Mutating a minibinder against a forkhead-associated protein

The target was a forkhead-associated protein from Chloroflexota, or possibly one domain of it.

Target sequence: MLCHSCRHQNMQGAIFCLSCGSSLLPQDRKRDTTAMLGARSAARTCADSAPDTASAPPLSERRIRATVLKNGRHISLPLAVPVLIGRQDSARGFFPDLDLNNDGGYDNGVSRRHARISVNGNAAYIEDLESANGTFINDQRIQPHTPQRLKASDELRLGSLVLRIEQI

Starting binder sequence: SPFDEYEDIKEIQRNAYRMYNLMLFLLQSGYFDEYDLSQFKSFLDFYEKFAKEYPQYQEYYDALKKRYDELKRIYEERKRRNQ

The predicted pose of the binder on its target:
Amino acid sequence: MLCHSCRHQNMQGAIFCLSCGSSLLPQDRKRDTTAMLGARSAARTCADSAPDTASAPPLSERRIRATVLKNGRHISLPLAVPVLIGRQDSARGFFPDLDLNNDGGYDNGVSRRHARISVNGNAAYIEDLESANGTFINDQRIQPHTPQRLKASDELRLGSLVLRIEQI
Amino acid sequence: SPFDEYEDIKEIQRNAYRMYNLMLFLLQSGYFDEYDLSQFKSFLDFYEKFAKEYPQYQEYYDALKKRYDELKRIYEERKRRNQ
Repeated sequence: MLCHSCRHQNMQGAIFCLSCGSSLLPQDRKRDTTAMLGARSAARTCADSAPDTASAPPLSERRIRATVLKNGRHISLPLAVPVLIGRQDSARGFFPDLDLNNDGGYDNGVSRRHARISVNGNAAYIEDLESANGTFINDQRIQPHTPQRLKASDELRLGSLVLRIEQI
Repeated sequence: SPFDEYEDIKEIQRNAYRMYNLMLFLLQSGYFDEYDLSQFKSFLDFYEKFAKEYPQYQEYYDALKKRYDELKRIYEERKRRNQ
């Protein structure tokens, strides 16, 4: 499979490029606003060199920074694609983008698939994924599958584990 | 085999996509710690078993390991500087 971003020849059935990390799935190119590796608008491919009428800030520069309150750990993750938050379970093949196992996630009631952060326009949103112990913004529980605005200075609580949002 | 189902293979490769790109982001930003390395190591160990059963994916394991080794080298150098 040929990568349209860097033209590297990948094996048949590959879903991402070995060389540049770009998605090789057609639906990812149609739907995503920008992959962080490409730093491109949703309407662009690597074959286009010049900006045209495409609008969109470089989503690849968008990130979340947070602090785990109990242990002071600093988290920095890209927001170019949605961020899955939870506990890794390698035996069952669950690998969230933010793994809270080493932050006491199990003992604080964090689910394997707990919540997801995504960007729509200039705003960031968090959505509870039917977690066992709930997701809370500034002590207020959010409804499952109902995206809520998440801003800098918010306290995000996953079960009993609290993240302070420093930048988003 | 735990890897034989079509949907399991797709999900494994989606995880590899996310982990590979997260490692590239962290290499570029420079902000990562021992917990990030632990997360990637766990995924690498899982993917190594997968690639042994499906050797056509060995190149993806090698690429993931290369990025992990780069992160680990930077982390260890930072530890030496900070004593």

All structures were computed, and every effect came from comparing predicted interfaces rather than from measurement.

Round 1 evaluated Tyr60→Phe with Ala63→Trp in the binder's third helix. This variant was predicted to bind far more weakly than its parent, the best design so far. Tyr60 had rested against target Ala14, Phe16 and Leu18 and hydrogen-bonded to the Phe16 backbone, while Ala63 met Leu18. The variant could not be placed reliably. Phenylalanine lacks tyrosine's hydrogen-bonding hydroxyl, and tryptophan needs much more room than alanine, so either mutation could have been responsible.

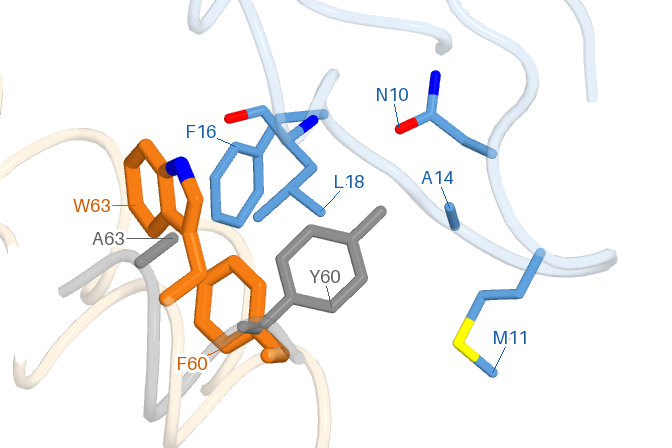
Tyr60→Phe and Ala63→Trp overlaid on the parent's pose near target Ala14, Phe16 and Leu18, with old side chains gray, new ones orange and target residues blue. Throughout, dashed lines are the polar contacts of just the one model drawn; a bond that most other predictions lack is treated as absent in the text.

Once Arg18→Lys in the first helix and Phe43→Met in the second were introduced in round 2, binding was expected to fall far below the parent's. Arg18 had formed a salt bridge with target Asp97 and a hydrogen bond to the backbone of target Phe95, a residue that binder Phe43 also contacted. No dependable binding mode remained. Lysine keeps the charge but loses arginine's broad hydrogen-bonding group, and methionine gives up an aromatic ring; their effects could not be separated.

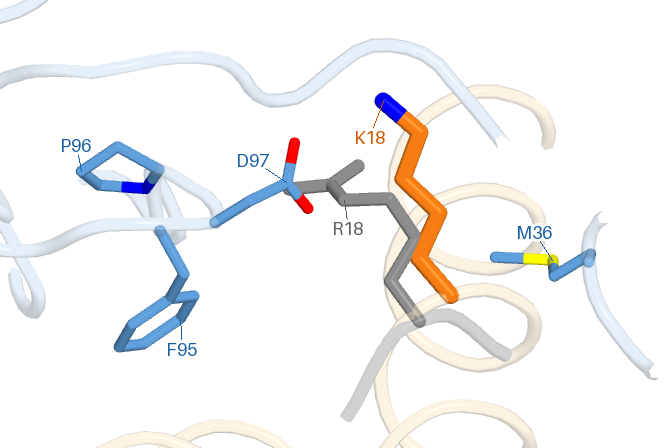
Arg18→Lys beside target Phe95, Pro96 and Asp97.

In round 3, Arg67→Tyr in the third helix made the binder far inferior to the parent in predicted binding. Arg67 had only grazed target Ser19, yet with tyrosine the binder's placement became uncertain. So light a contact did not explain so large a loss.

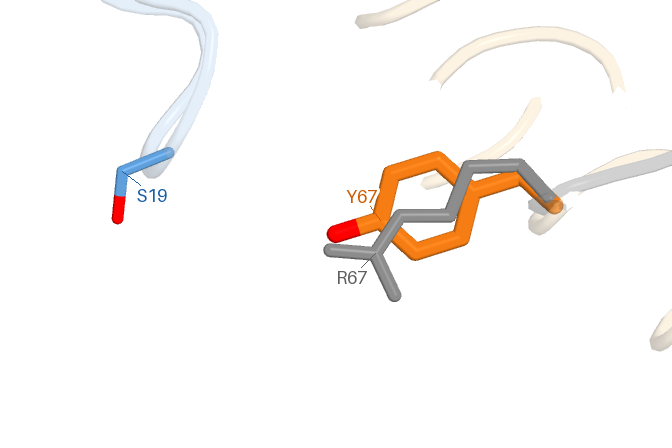
Arg67→Tyr overlaid on the parent's pose near target Ser19.

Modelled affinity after Met19→Tyr in round 4 stood below that of the parent. Met19, in the first helix, had lightly brushed target Phe95 and Pro96, and the variant had no well-defined position on the target. A rigid ring may have fitted this margin less easily than flexible methionine.

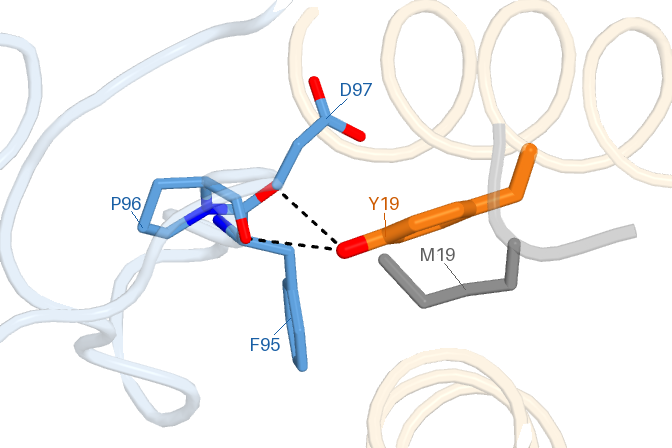
Met19→Tyr beside target Phe95, Pro96 and Asp97.

The binder with Leu24→His, in round 5, matched the parent in predicted affinity. Leu24, in the first helix, had scarcely reached target Cys20, and histidine found no consistent partner. The position apparently contributed little with either side chain, and the starting design remained the parent.

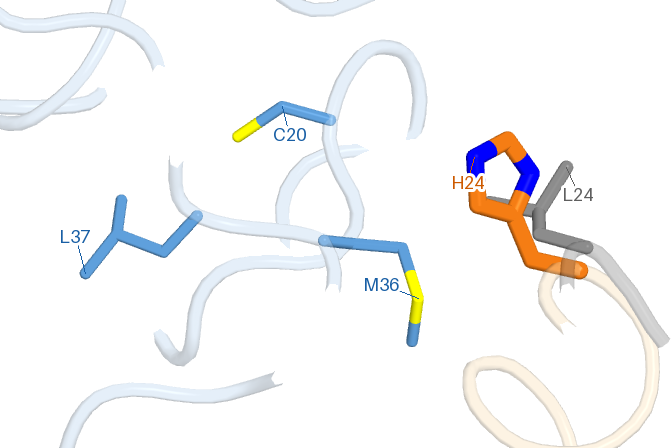
Leu24→His with target Cys20, Met36 and Leu37.

Round 6 tested Arg18→Tyr alone, and this binder was computed to bind far more weakly than the parent. It could not be docked with any certainty. Neutral tyrosine cannot replace the salt bridge to target Asp97, and its different shape might also miss the target Phe95 backbone. Unlike round 2, this comparison isolated position 18, suggesting that arginine's polar contacts helped anchor the binder.

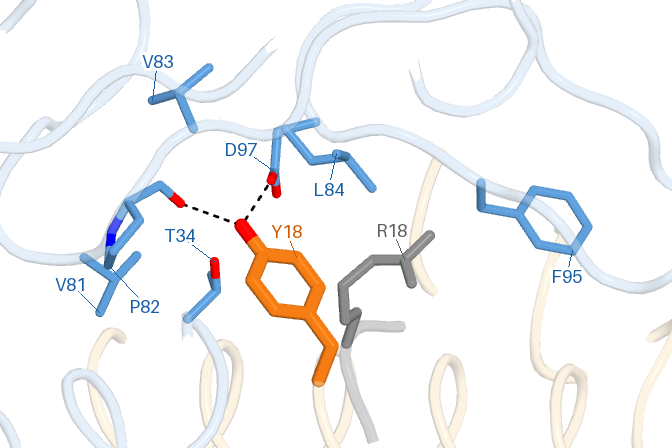
Arg18→Tyr among target Val81, Phe95 and Asp97.

With Arg14→Tyr in the first helix, in round 7, binding was expected to increase relative to the parent. Arg14 had made only glancing contact with target Ile15, Leu25, Gln27 and Asp28, and tyrosine made no persistent contact. Elsewhere, binder Asp36 gained a salt bridge to target Arg73. The benefit may have been indirect, since the local contacts did not account for it. This variant became the parent.

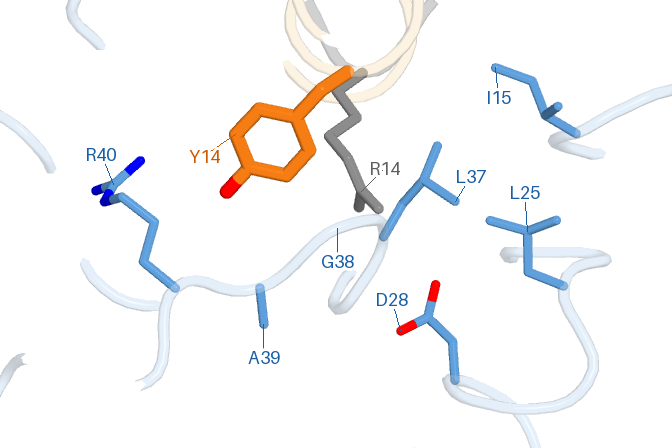
Arg14→Tyr with target Ile15, Leu25, Asp28 and Ala39.

In terms of predicted binding, Phe25→Tyr in round 8 left the binder far inferior to the parent. Phe25, in the first helix, had nestled against target Arg63, Leu77 and Pro78, whereas the variant settled into no reliable arrangement. Only a hydroxyl had been added. A plausible reading is that this largely nonpolar contact offered it too little space or no hydrogen-bonding partner.

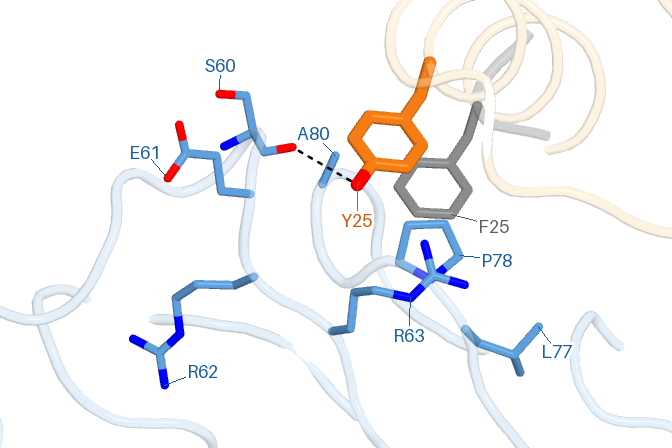
Phe25→Tyr beside target Arg63, Leu77 and Pro78.

Computed affinity after round 9, which paired Asn21→Glu in the first helix with Tyr60→Ser in the third, stood above the parent's. Asn21 had touched target Gly21 and hydrogen-bonded to its backbone; glutamate held no regular contact. Tyr60 had lain against target Ala14, Phe16 and Leu18 and, in this parent, hydrogen-bonded to the target Ile15 backbone. Serine kept that bond and sat against Ile15.

The binder also shifted. Its Tyr57 and Leu64 reached target Gly13 and Phe16, respectively, while its Tyr20 lost a hydrogen bond to the target Leu18 backbone and its Leu22 left target Leu77. Together with round 1, this hinted that a hydroxyl mattered more than a ring at position 60, although neither round isolated that position. Both mutations were carried forward.

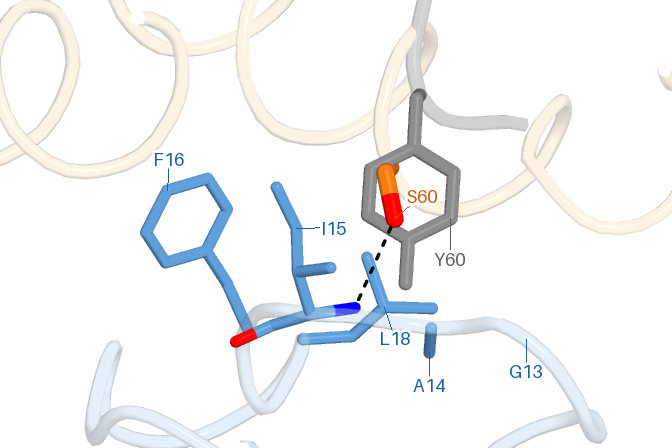
Tyr60→Ser beside target Ala14, Ile15, Phe16 and Leu18.

The binder with Phe25→Met and Gln28→Trp, both in the first helix, was predicted in round 10 to underperform the parent by a wide margin. Phe25 had still lain against target Arg63, Leu77 and Pro78, Gln28 had lacked a stable partner, and the variant's position was unresolved. Losing the phenyl ring would fit the sensitivity seen in round 8, but the bulky tryptophan could also have contributed.

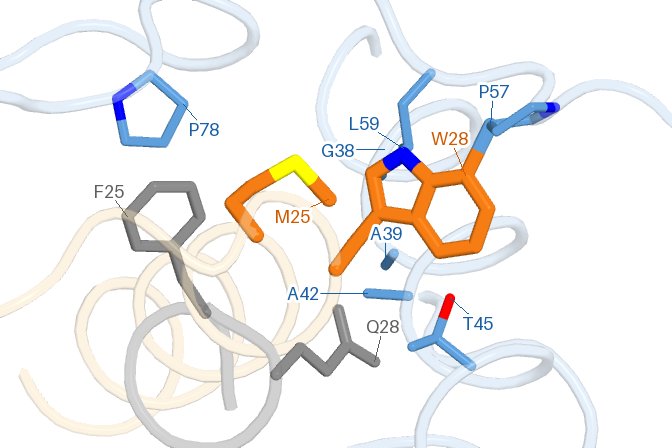
Phe25→Met and Gln28→Trp with target Pro57, Leu59 and Pro78.

Round 11 evaluated Tyr6→Ile with Gln28→Phe, giving a binder predicted to bind far more weakly than the parent. Neither first-helix residue had consistently touched the target, yet no trustworthy complex emerged, so the contacts offered no explanation. Both variants with an aromatic residue at position 28 fared poorly, but each carried another mutation.

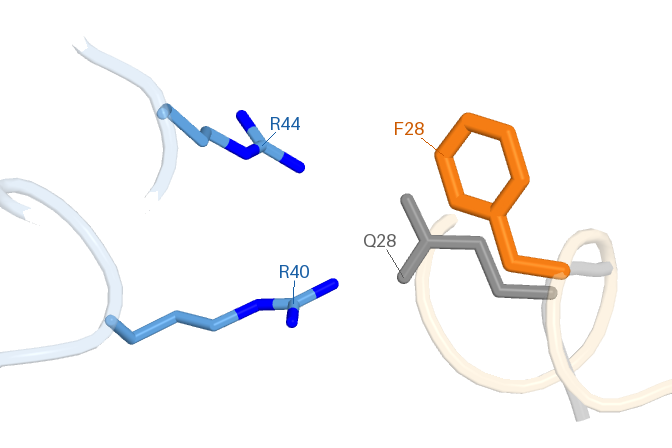
Gln28→Phe overlaid on the parent's pose near target Arg40 and Arg44.

Once Glu59→Ala was made in round 12, binding was expected to drop sharply relative to the parent. Glu59, in the third helix, had leaned on target Met11 and Leu18, and the alanine variant could not be positioned reliably. Even a charged side chain can pack through its methylene groups, and alanine was perhaps too short to reach these nonpolar neighbours.

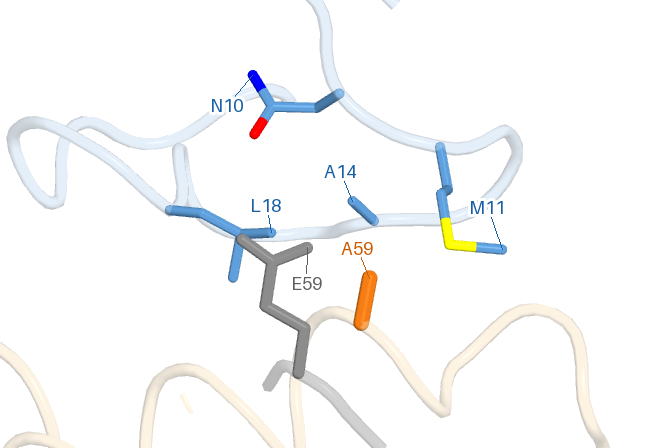
Glu59→Ala near target Met11, Ala14 and Leu18.

In round 13, Ala16→Gly made the binder far inferior to the parent in modelled binding. Ala16, in the first helix, had only skimmed target Ile15 and Phe16, but without its methyl group the binding mode became unclear. Glycine tends to destabilize helices, so the cost may have come from loosening the helix that presented binder Arg18 and Phe25.

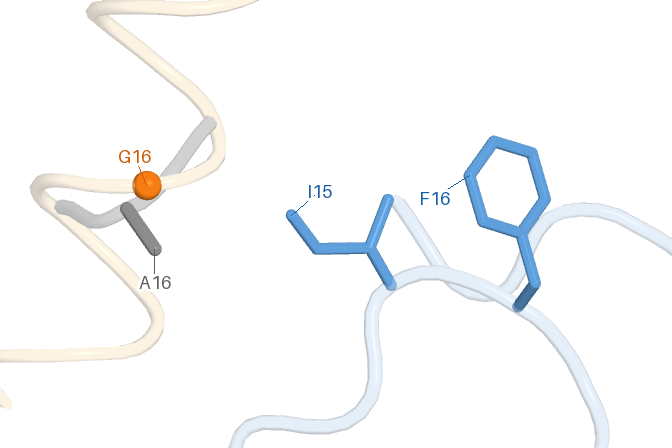
Ala16→Gly beside target Ile15 and Phe16.

Predicted affinity after Tyr31→Glu in round 14 stood above that of the parent. Tyr31, in the loop between the first two helices, had hardly engaged target Arg65 and Ser76. Glutamate formed salt bridges with target Arg63 and Arg65, and both hydrogen-bonded to Ser76 and rested against it. A carboxylate seemed to complement these positively charged target strands as a neutral ring could not. The mutation joined the parent.

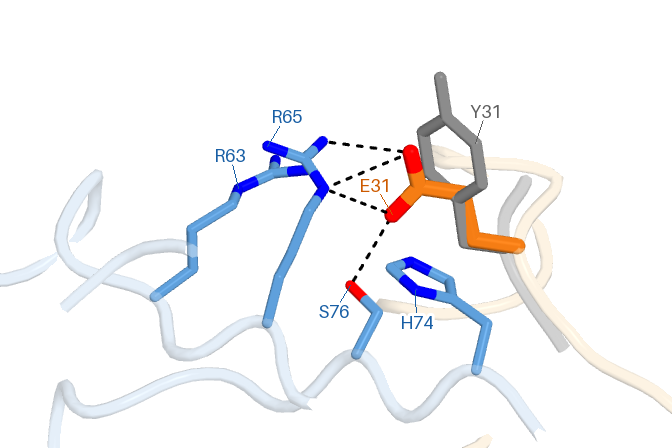
Tyr31→Glu beside target Arg63, Arg65 and Ser76.

The binder with Tyr14→Val, in round 15, was computed to underperform the parent. Tyr14 by now just reached target Ala39, whereas valine kept no lasting contact. Binder Ser42 gained a hydrogen bond to target Gln88, and binder Phe46 and Ser60 met target Gly93 and Phe16, respectively, but binder Asn15 lost its packing against target Phe95. New contacts thus did not guarantee improvement. Valine's low helix propensity may have disturbed this stretch, and tyrosine was retained.

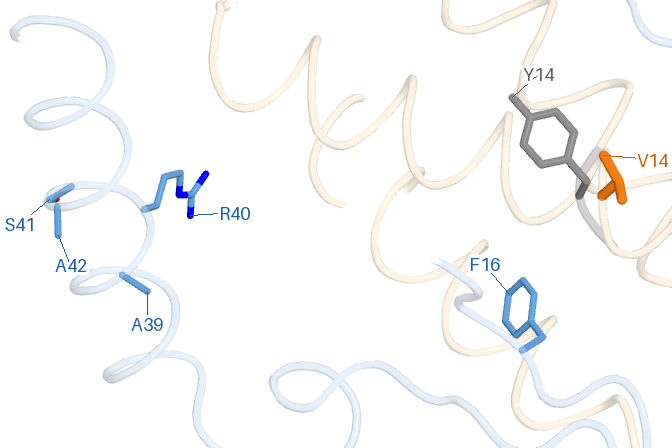
Tyr14→Val with target Phe16, Ala39 and Arg40.

Round 16 tested Leu22→Phe in the first helix with the reversion Glu31→Tyr, and this binder was predicted to bind far more weakly than the parent. Leu22 had fitted against target Pro78 and Asp97, and Glu31 had engaged target Arg63, Arg65 and Ser76. The variant had no credible placement. Losing the salt bridges probably hurt, but the round 9 design had docked with Tyr31 and differed from this variant only at position 22, suggesting that the larger phenylalanine also fitted poorly.

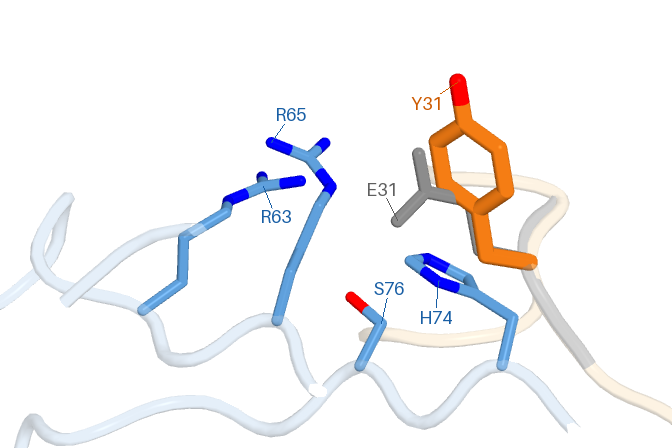
Glu31→Tyr overlaid on the parent's pose near target Arg63, Arg65 and Ser76.

With Tyr20→Glu in the first helix, in round 17, binding was expected to decrease greatly relative to the parent. Tyr20 had retained only a faint contact with target Leu18, and the variant's orientation was uncertain. A charge beside that nonpolar residue may have been unfavorable, though the contact alone did not explain the size of the loss.

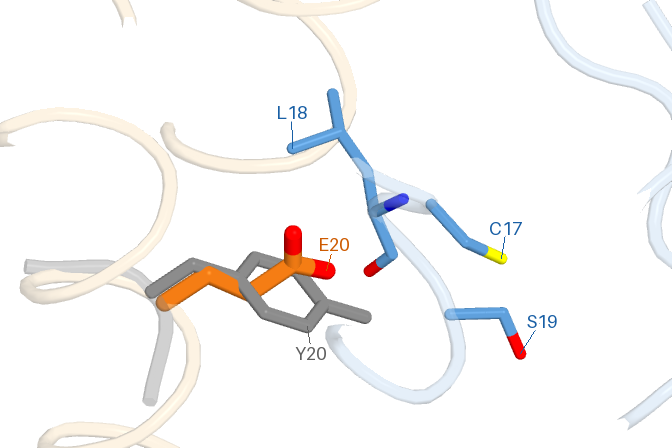
Tyr20→Glu near target Cys17, Leu18 and Ser19.

The best design overall came from round 14 and carried Arg14→Tyr, Asn21→Glu, Tyr31→Glu and Tyr60→Ser. It was predicted to bind far better than the starting design, with a confidently modelled interface.

Final binder sequence: SPFDEYEDIKEIQYNAYRMYELMLFLLQSGEFDEYDLSQFKSFLDFYEKFAKEYPQYQESYDALKKRYDELKRIYEERKRRNQ

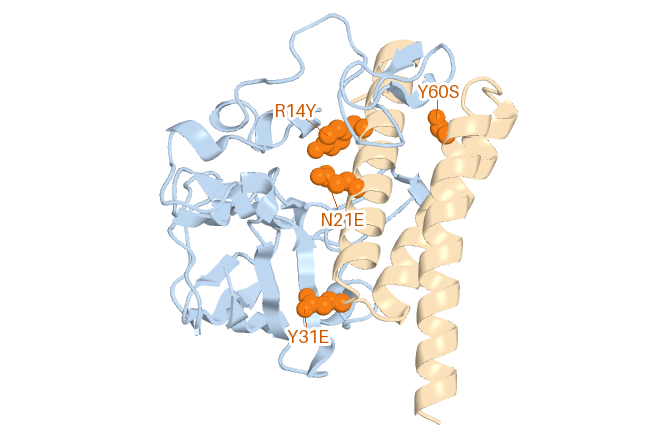
The whole final complex, with the target pale blue, the binder pale orange and side chains that differ from the start as orange spheres.

Taken together, the predictions favored a binder that matched the target's charges locally. That meant arginine at binder position 18 for target Asp97, and glutamate at 31 for target Arg63, Arg65 and Ser76. In the final model, binder Asp33 and Asp36 also paired with target Arg73, binder Glu11 paired with target Arg40, and binder Gln39 hydrogen-bonded to the target backbone at Pro96, Asp97 and Asp99, although none of these was tested by mutation.

For packing, the predictions favored phenylalanine at binder position 25 against target Leu77 and Pro78, leucine at 22, and glutamate over alanine at 59 beside target Met11. Binder Asn15, Phe43 and Phe46 gathered around target Phe95, and binder Tyr17 met target Phe16. Tyrosine was preferred at 14 for unclear reasons, and serine at 60 was supported only in combination with glutamate at 21.

The predictions argued against replacing binder Arg18 or Phe25, putting glycine at 16 or glutamate at 20, and introducing tyrosine at 19 or 67. Less certainly, they disfavored large aromatic residues at 28 and 63. A position that hardly contacted the target was not necessarily free to change, and the most readily explained gain came where a new side chain met complementary charges already within reach.